# Side-chain replacements in a nanobody against the sulfurtransferase TusA

A lone tryptophan stands out in the sequence of TusA from Piscirickettsiaceae. It lies in a helix, among a mixture of charged, polar and aliphatic residues. This sulfurtransferase is the target, and the binder is a nanobody (VHH) of 119 residues.

Target sequence: MAETTRIDAKGLKCPMPVIKLQQQTRKSHAGDRLLIECTDPGAEKDITSWCRVNKHKVIKIDATNTGCTIEIEVHTS

Starting nanobody: QLQLVESGGGLVQPGGSLRLSCEASGFTFSSNVMYWYRQAPGKQRELVAFINSGGGAAYADSVKGRFTISRDNAKNTVYLQMNSLRPEDTAIYYCVTASDDYDDPAAYWGKGTPVTVSS

Here is the predicted structure of the unmutated complex.
């Protein structure tokens, strides 16, 4: 059963949420699920752009009262 | 159509400096995240630096303090100032951005500009 690792990037200003996500993906295996919690309004674009470059799959994006959460599936190369 | 054209690579001695440029067209440059990646012979591509639309920048640990990414939105150009170069920095350097077209699945990569650091 796959488990989703949560990454707390609330309160972090861009581009720090992407840096935290990158750090976690380096510890991850292909198919692992990560959920990153963000408040900076630029974080969604930074993260989705970074995922496209690194071929990680964006599973879903949910709005929250203070920002968003983004769930991804890791692709390792 | 989206295009990224890198320039400024070359042969340099250890301790030297180079400034890479990447001129972009075919998309709204000022709203896009811009990346520099590099690939050394026999190694995987690695992130060197990126700069988001607001000018926030981040760097790989191996280049922090030596490399500086910047952008000039009026010229649709991103730069990489590389100082204190080491032989380990030898690689092809690529300018990268993500496509803003939902039907285009991939990031867009320039052709690369080679950098060789050797005595």
């Amino acid at each position: 059963m796959a488990e989703t690792t949560r990454i707390d990037a609330k309160g972090l200003k861009c581009p720090m949420p992407v840096i935290k996500l990158q750090q976690q993906t380096r510890k991850s295996h292909a198919g692992d699920r990560l959920l990153i919690e963000c408040t900076d309004p630029g974080a969604e674009k930074d993260i989705t752009s970074w995922c496209r470059v690194n071929k990680h799959k964006v599973i879903k994006i949910d709005a929250t009262n203070t920002g968003c959460t983004i769930e991804i599936e890791v692709h390792t190369s | 159509q989206l295009q990224l054209v890198e320039s400024g690579g070359g042969l340099v001695q250890p301790g030297g400096s180079l400034r890479l440029s990447c001129e972009a067209s075919g998309f709204t440059f000022s709203s896009n995240v811009m990346y520099w990646y590099r690939q050394a012979p026999g190694k995987q591509r690695e992130l060197v630096a990126f700069i988001n639309s607001g000018g926030g920048a981040a760097y790989a640990d191996s280049v922090k303090g030596r490399f500086t990414i910047s952008r000039d939105n009026a010229k649709n150009t991103v730069y990489l100032q590389m100082n204190s170069l080491r032989p380990e920095d030898t690689a092809i350097y690529y300018c990268v951005t993500a496509s803003d077209d939902y039907d285009d699945p991939a990031a867009y990569w320039g052709k690369g500009t080679p950098v060789t650091v050797s005595s």

All structures and binding effects described here are computed predictions, and none is an experimental finding. Each design is built on the best one so far, called the parent, and is compared with it. Numbering is sequential along each chain and follows no antibody scheme. Every replacement is in the nanobody, whose variable loops are CDR1, CDR2 and CDR3. The starting nanobody has no reliably predicted position on TusA.

## S to D at position 99, A to P at position 107

With these CDR3 replacements, predicted target engagement is comparable to the parent's. Aspartate adds a negative charge and proline restricts the backbone, but neither design is placed confidently enough to assign contacts. The starting nanobody remains the parent.

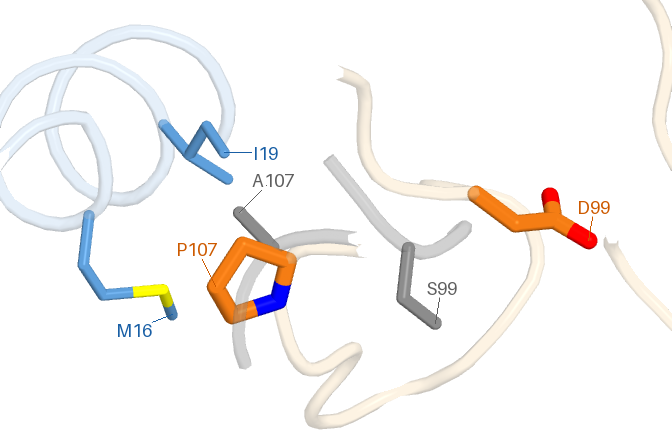
S to D at position 99 and A to P at position 107 near target M16 and I19, with the parent overlaid on the new pose (old side chains gray, new ones orange, target residues blue). Dashes in these pictures mark polar contacts in a single prediction; the text counts only contacts that most of the models share.

## Y to D at position 35, S to M at position 99

Applied to the parent, this pair yields a binder predicted to be about equivalent. CDR1 trades an aromatic ring for a short acid, and CDR3 gains a flexible hydrophobic side chain. The pose stays uncertain, and neither replacement is kept.

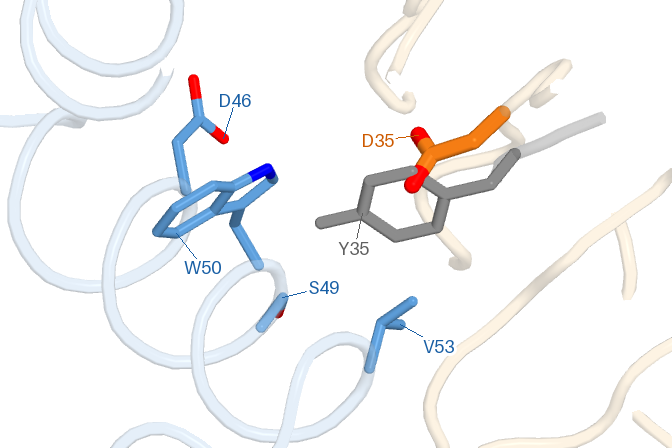
Y to D at position 35, with target D46, S49, W50 and V53.

## A to R at position 58, A to E at position 107

The predicted affinity of this design comes out behind the parent's. Small alanines in CDR2 and CDR3 give way to long, charged side chains. Either bulk or charge could be responsible, but there are no dependable contacts to decide the matter. Both are dropped.

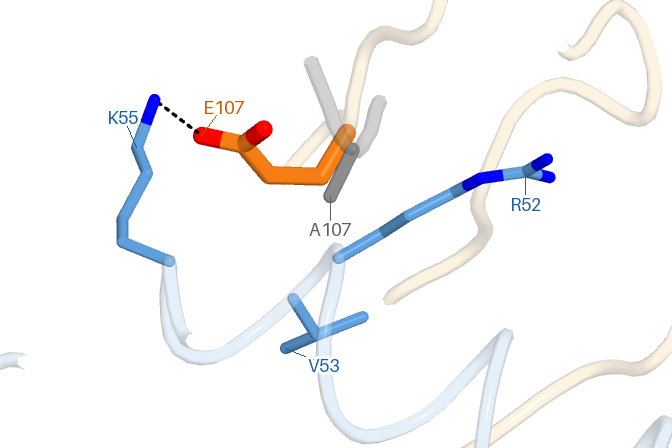
A to E at position 107, with target R52, V53 and K55.

## Y to H at position 35, F to E at position 50, N to W at position 52

Modelled engagement is reduced by these replacements. CDR1 receives a smaller, more polar ring, while CDR2 loses an aromatic group at one position and gains a larger one at another. With no trustworthy pose, the loss is unexplained, and the parent stands.

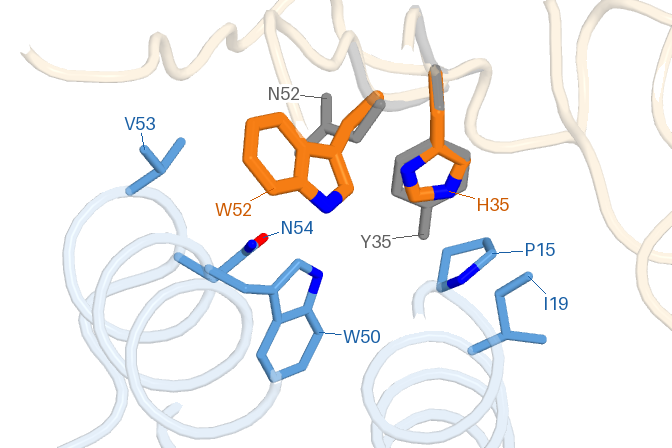
Y to H at position 35 and N to W at position 52 near target P15, I19, W50, V53 and N54, with the parent overlaid on the new pose.

## F to Y at position 50, A to G at position 107

This pair is predicted to yield a looser binder and is discarded. Tyrosine adds a hydroxyl to the CDR2 ring, and glycine makes CDR3 more flexible. Burying a hydroxyl or ordering a mobile loop can be costly, although the uncertain pose confirms neither explanation.

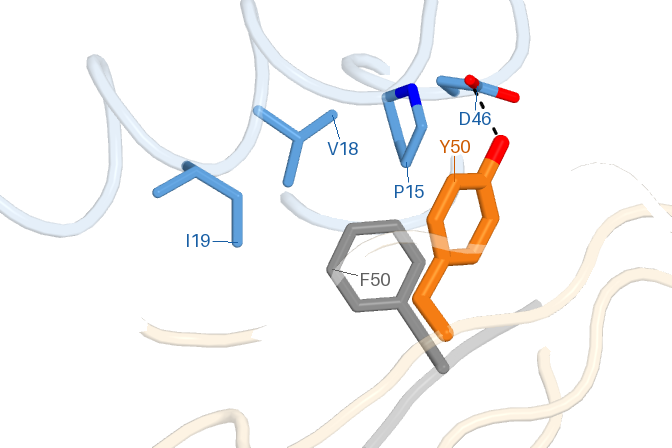
F to Y at position 50, with target P15, V18, I19 and D46.

## S to G at position 31, Y to G at position 35, D to L at position 100

Set against the parent, this design comes out about even in computed affinity. CDR1 loses two side chains, and a CDR3 acid becomes hydrophobic. The nanobody still has no settled placement, and the replacements are not carried forward.

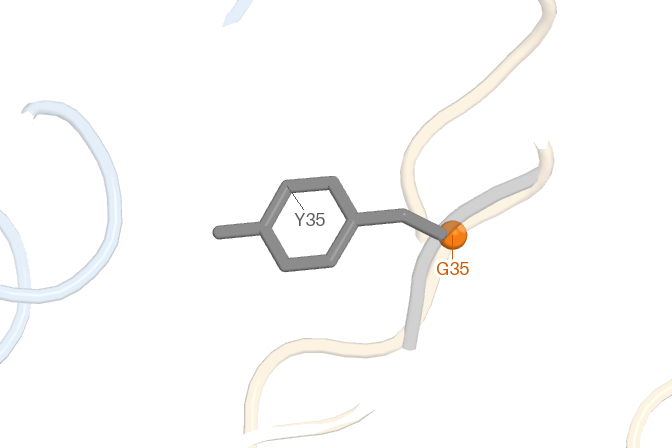
Y to G at position 35, with the parent overlaid on the new pose and no target residue near enough to draw.

## S to D at position 31, A to Q at position 98, A to Q at position 107

The predicted effect of this combination is weaker engagement than the parent's. It adds an acid to CDR1 and puts longer, polar amides in place of two CDR3 methyl groups. No reliable contacts account for the decline, and the parent is retained.

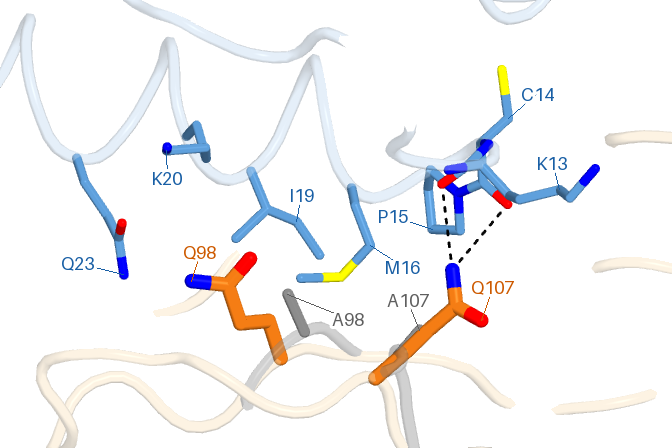
A to Q at positions 98 and 107 near target K13, C14, P15, M16, I19, K20 and Q23, with the parent overlaid on the new pose.

## V to R at position 33, Y to V at position 35, A to L at position 107

These replacements yield a binder expected to roughly match the parent. CDR1 gains a positive charge and loses a ring, while CDR3 gains hydrophobic bulk. The binding geometry remains unresolved, and none is adopted.

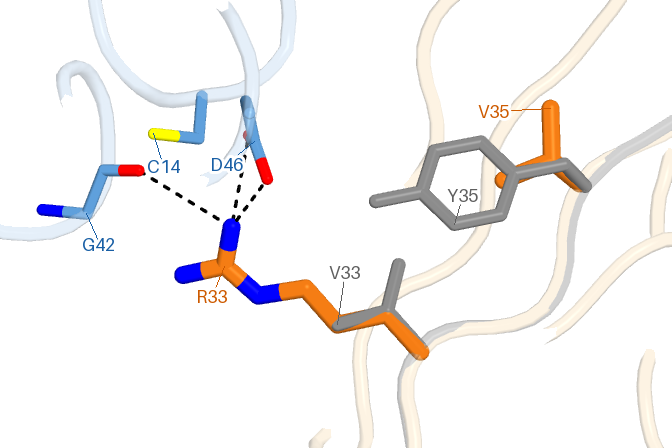
V to R at position 33 and Y to V at position 35 near target C14, G42 and D46, with the parent overlaid on the new pose.

## S to D at position 31, D to Q at position 100

The modelled affinity of this variant comes out about level with the parent's. In effect, a negative charge moves from CDR3 to CDR1. No convincing pose results, so the parent is unchanged.

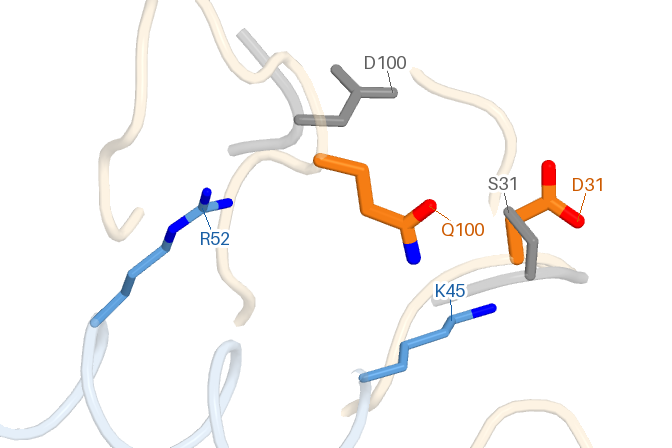
S to D at position 31 and D to Q at position 100, with target K45 and R52.

## S to Q at position 99, D to M at position 100

Predicted engagement with this pair is similar to the parent's. Adjacent CDR3 residues become longer and the loop loses a negative charge, but its position on the target stays undefined. The pair is set aside.

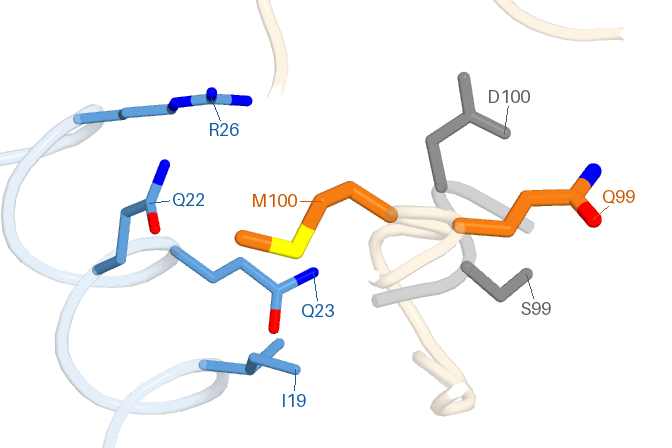
S to Q at position 99 and D to M at position 100 near target I19, Q22, Q23 and R26, with the parent overlaid on the new pose.

## A to T at position 57, S to D at position 99

Applied together, these replacements give a binder computed to be much like the parent. Threonine adds a branched, hydroxyl-bearing side chain to CDR2, and aspartate again adds charge to CDR3. Contacts cannot be assigned with confidence, and neither is kept.

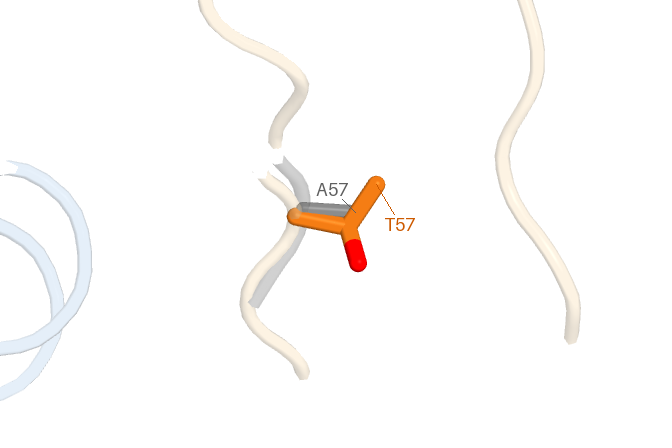
A to T at position 57, with the parent overlaid on the new pose and no target residue within drawing range.

## S to I at position 31, V to S at position 33, S to D at position 99

In predicted affinity, this design comes out roughly even with the parent. Polar and hydrophobic character exchange places within CDR1, alongside the added CDR3 acid. The pose is still doubtful, and the starting nanobody remains the parent.

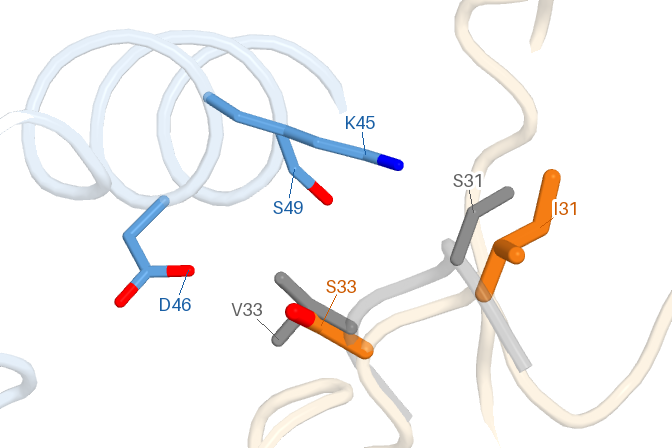
S to I at position 31 and V to S at position 33, with target K45, D46 and S49.

## A to I at position 57, S to P at position 99

Predicted engagement is greatly improved by this pair, and the design becomes the parent. The nanobody now has a pose from which contacts can be read. In CDR3, the backbone of P99 hydrogen bonds to target R52, while I57 in CDR2 only grazes target P15.

Proline has no backbone NH to donate, but its carbonyl can accept a hydrogen bond from arginine, and its ring limits the shapes a loop can take. It plausibly holds CDR3 in a form that suits target R52. That would fit the absence of a gain in designs with aspartate, methionine or glutamine here, though the contribution of I57 is not separated from that of P99.

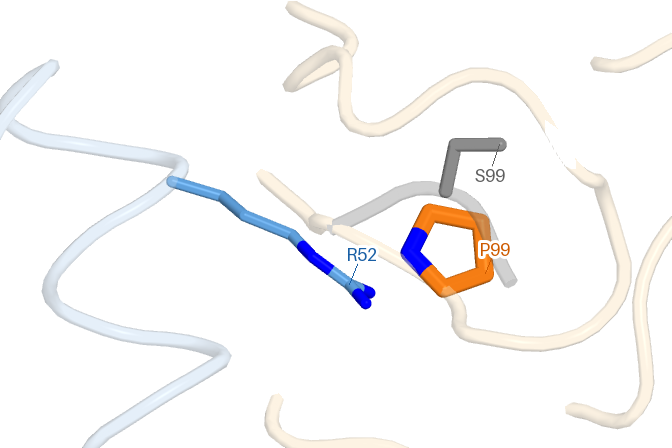
S to P at position 99, with target R52.

## S to I at position 31, V to S at position 33, D to I at position 100

Applied to the new parent, these replacements yield a far looser predicted binder. In the parent, the backbone of S31 hydrogen bonds to target K45, V33 rests against target S49, and D100 forms a salt bridge with target K45. In the variant, the pose shifts and none of the replaced positions keeps a stable contact.

Isoleucine cannot pair with a lysine's charge as aspartate does, which offers a likely cause, but the CDR1 replacements may matter as well. Those same two appeared earlier without an evident penalty, perhaps because there was then no defined interface to lose. All three are rejected.

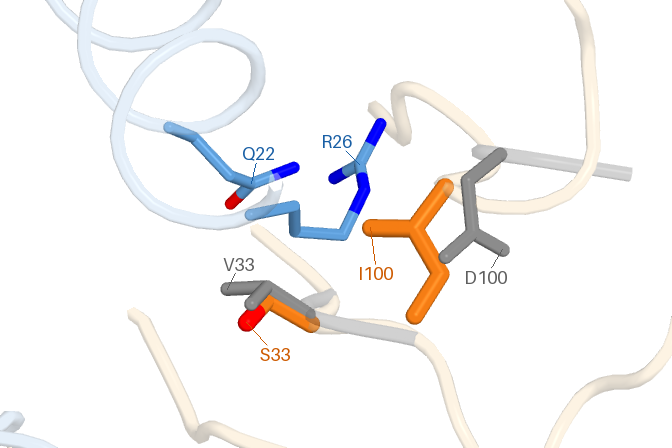
V to S at position 33 and D to I at position 100 near target Q22 and R26, with the parent overlaid on the new pose.

## V to T at position 33, A to P at position 107

The computed affinity of this variant comes out far behind the parent's. The parent's V33 lies against target S49 and its A107 against target V53, whereas the variant can no longer be placed reliably.

Threonine keeps the shape of valine but makes one branch polar. Proline may distort the part of CDR3 that brings a small nonpolar side chain to target V53. Either could contribute, and neither is carried forward.

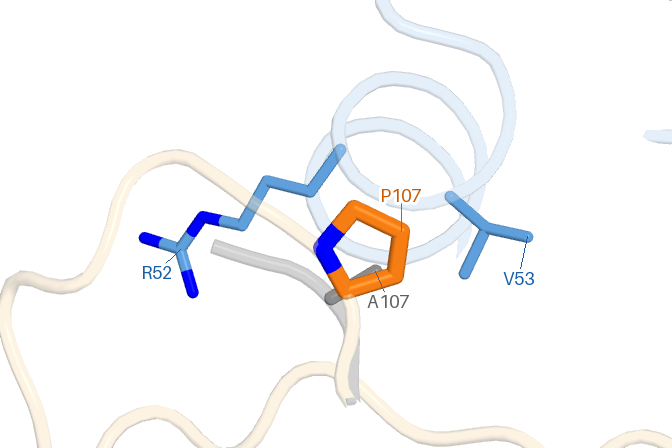
A to P at position 107 near target R52 and V53, with the variant overlaid on the parent's pose.

## Y to Q at position 35, Y to L at position 59, P to E at position 105

Modelled engagement improves with this combination, and all three replacements pass into the parent. In CDR1, Y35 hydrogen bonds to target S49 and the backbone of target W50, and lies against target W50 and V53. Q35 keeps only the bond to S49. Position 59 in CDR2 has no persistent target contact before or after, and position 105 in CDR3 only brushes target R52 in both designs.

The new contacts appear elsewhere: nanobody L47 meets target Q22, nanobody F50 meets target D46, and nanobody W109 meets target V53. One reading is that the slimmer glutamine preserves a hydrogen bond while letting the surrounding surface settle closer. Indirect effects of L59 or E105 are also possible.

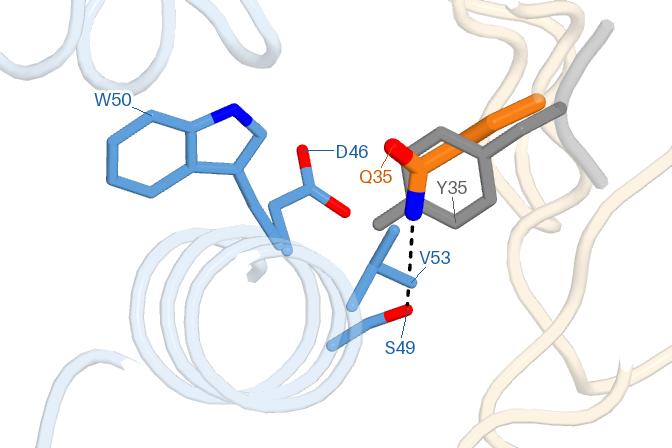
Y to Q at position 35, with target D46, S49, W50 and V53.

## V to N at position 33, A to P at position 98

This pair is predicted to yield a tighter binder than the parent, and both replacements are kept. Where V33 in CDR1 simply touches target S49, N33 hydrogen bonds to it, matching an amide to a polar residue. In CDR3, A98 lies against target R52 alone. P98 fits against target S49, R52 and V53, and its backbone also hydrogen bonds to R52. The ring supplies more nonpolar surface and may stiffen the loop beside P99, but the gain cannot be divided between the replacements.

Elsewhere, nanobody Y37 gains a hydrogen bond to target W50, and nanobody A58 reaches target M16. Nanobody L47 exchanges its packing against target Q22 for a backbone hydrogen bond, and nanobody N52 loses its packing against target D46.

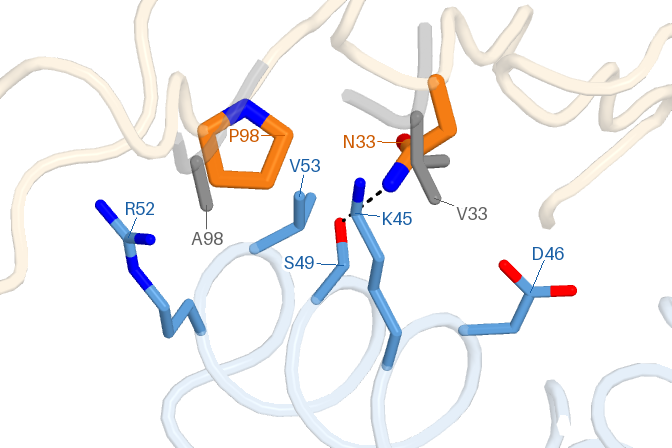
V to N at position 33 and A to P at position 98, with target K45, D46, S49, R52 and V53.

## The resulting nanobody

The best design overall carries N33, Q35, I57, L59, P98, P99 and E105. Its predicted binding is far better than that of the starting nanobody, although the interface is modelled with only moderate confidence.

Final sequence: QLQLVESGGGLVQPGGSLRLSCEASGFTFSSNNMQWYRQAPGKQRELVAFINSGGGIALADSVKGRFTISRDNAKNTVYLQMNSLRPEDTAIYYCVTPPDDYDDEAAYWGKGTPVTVSS

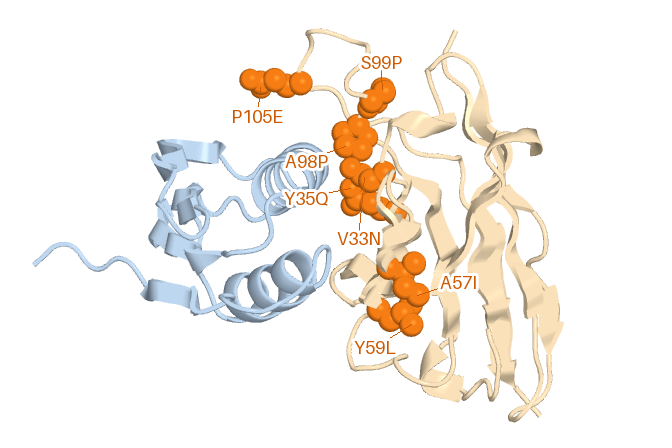
The whole final complex, with TusA in pale blue, the nanobody in pale orange and the side chains that differ from the start as orange spheres.

## What the predictions favor against TusA

The site is mostly helical, and much of the interface gathers around target R52 and V53. The predictions favor a CDR3 that offers backbone hydrogen bonds to that arginine, here from positions 98, 99, 104 and 106, with prolines at 98 and 99. An acid at position 100 pairs with target K45 and R52, while the backbone of nanobody S31 also engages K45. Target V53 is covered by nonpolar surface from nanobody Y37, V96, P98, A107 and W109.

Near target S49, the favored side chains are amides, N33 and Q35. In CDR2, aromatic F50 lies against target P15, V18 and D46, small A58 fits against target P15, M16 and I19, and polar N52 hydrogen bonds to target D46. The framework contributes hydrogen bonds too: Y37 to target W50 and N54, D61 to target Q23, and the backbones of R45 and L47 to target R26 and Q22, respectively.

Because every design combines replacements, the cautions are provisional. Once the pose is established, the predictions disfavor combinations that remove the acid at position 100, put serine or threonine at 33, or put proline at 107. In the starting nanobody, they disfavor combinations that replace F50, put arginine at 58 or glutamine at 98, or change A107 to glutamate, glycine or glutamine. The best-supported binder keeps F50 and the alanines at 58 and 107, offers amides to target S49, and meets target R52 with a proline-containing, acidic CDR3.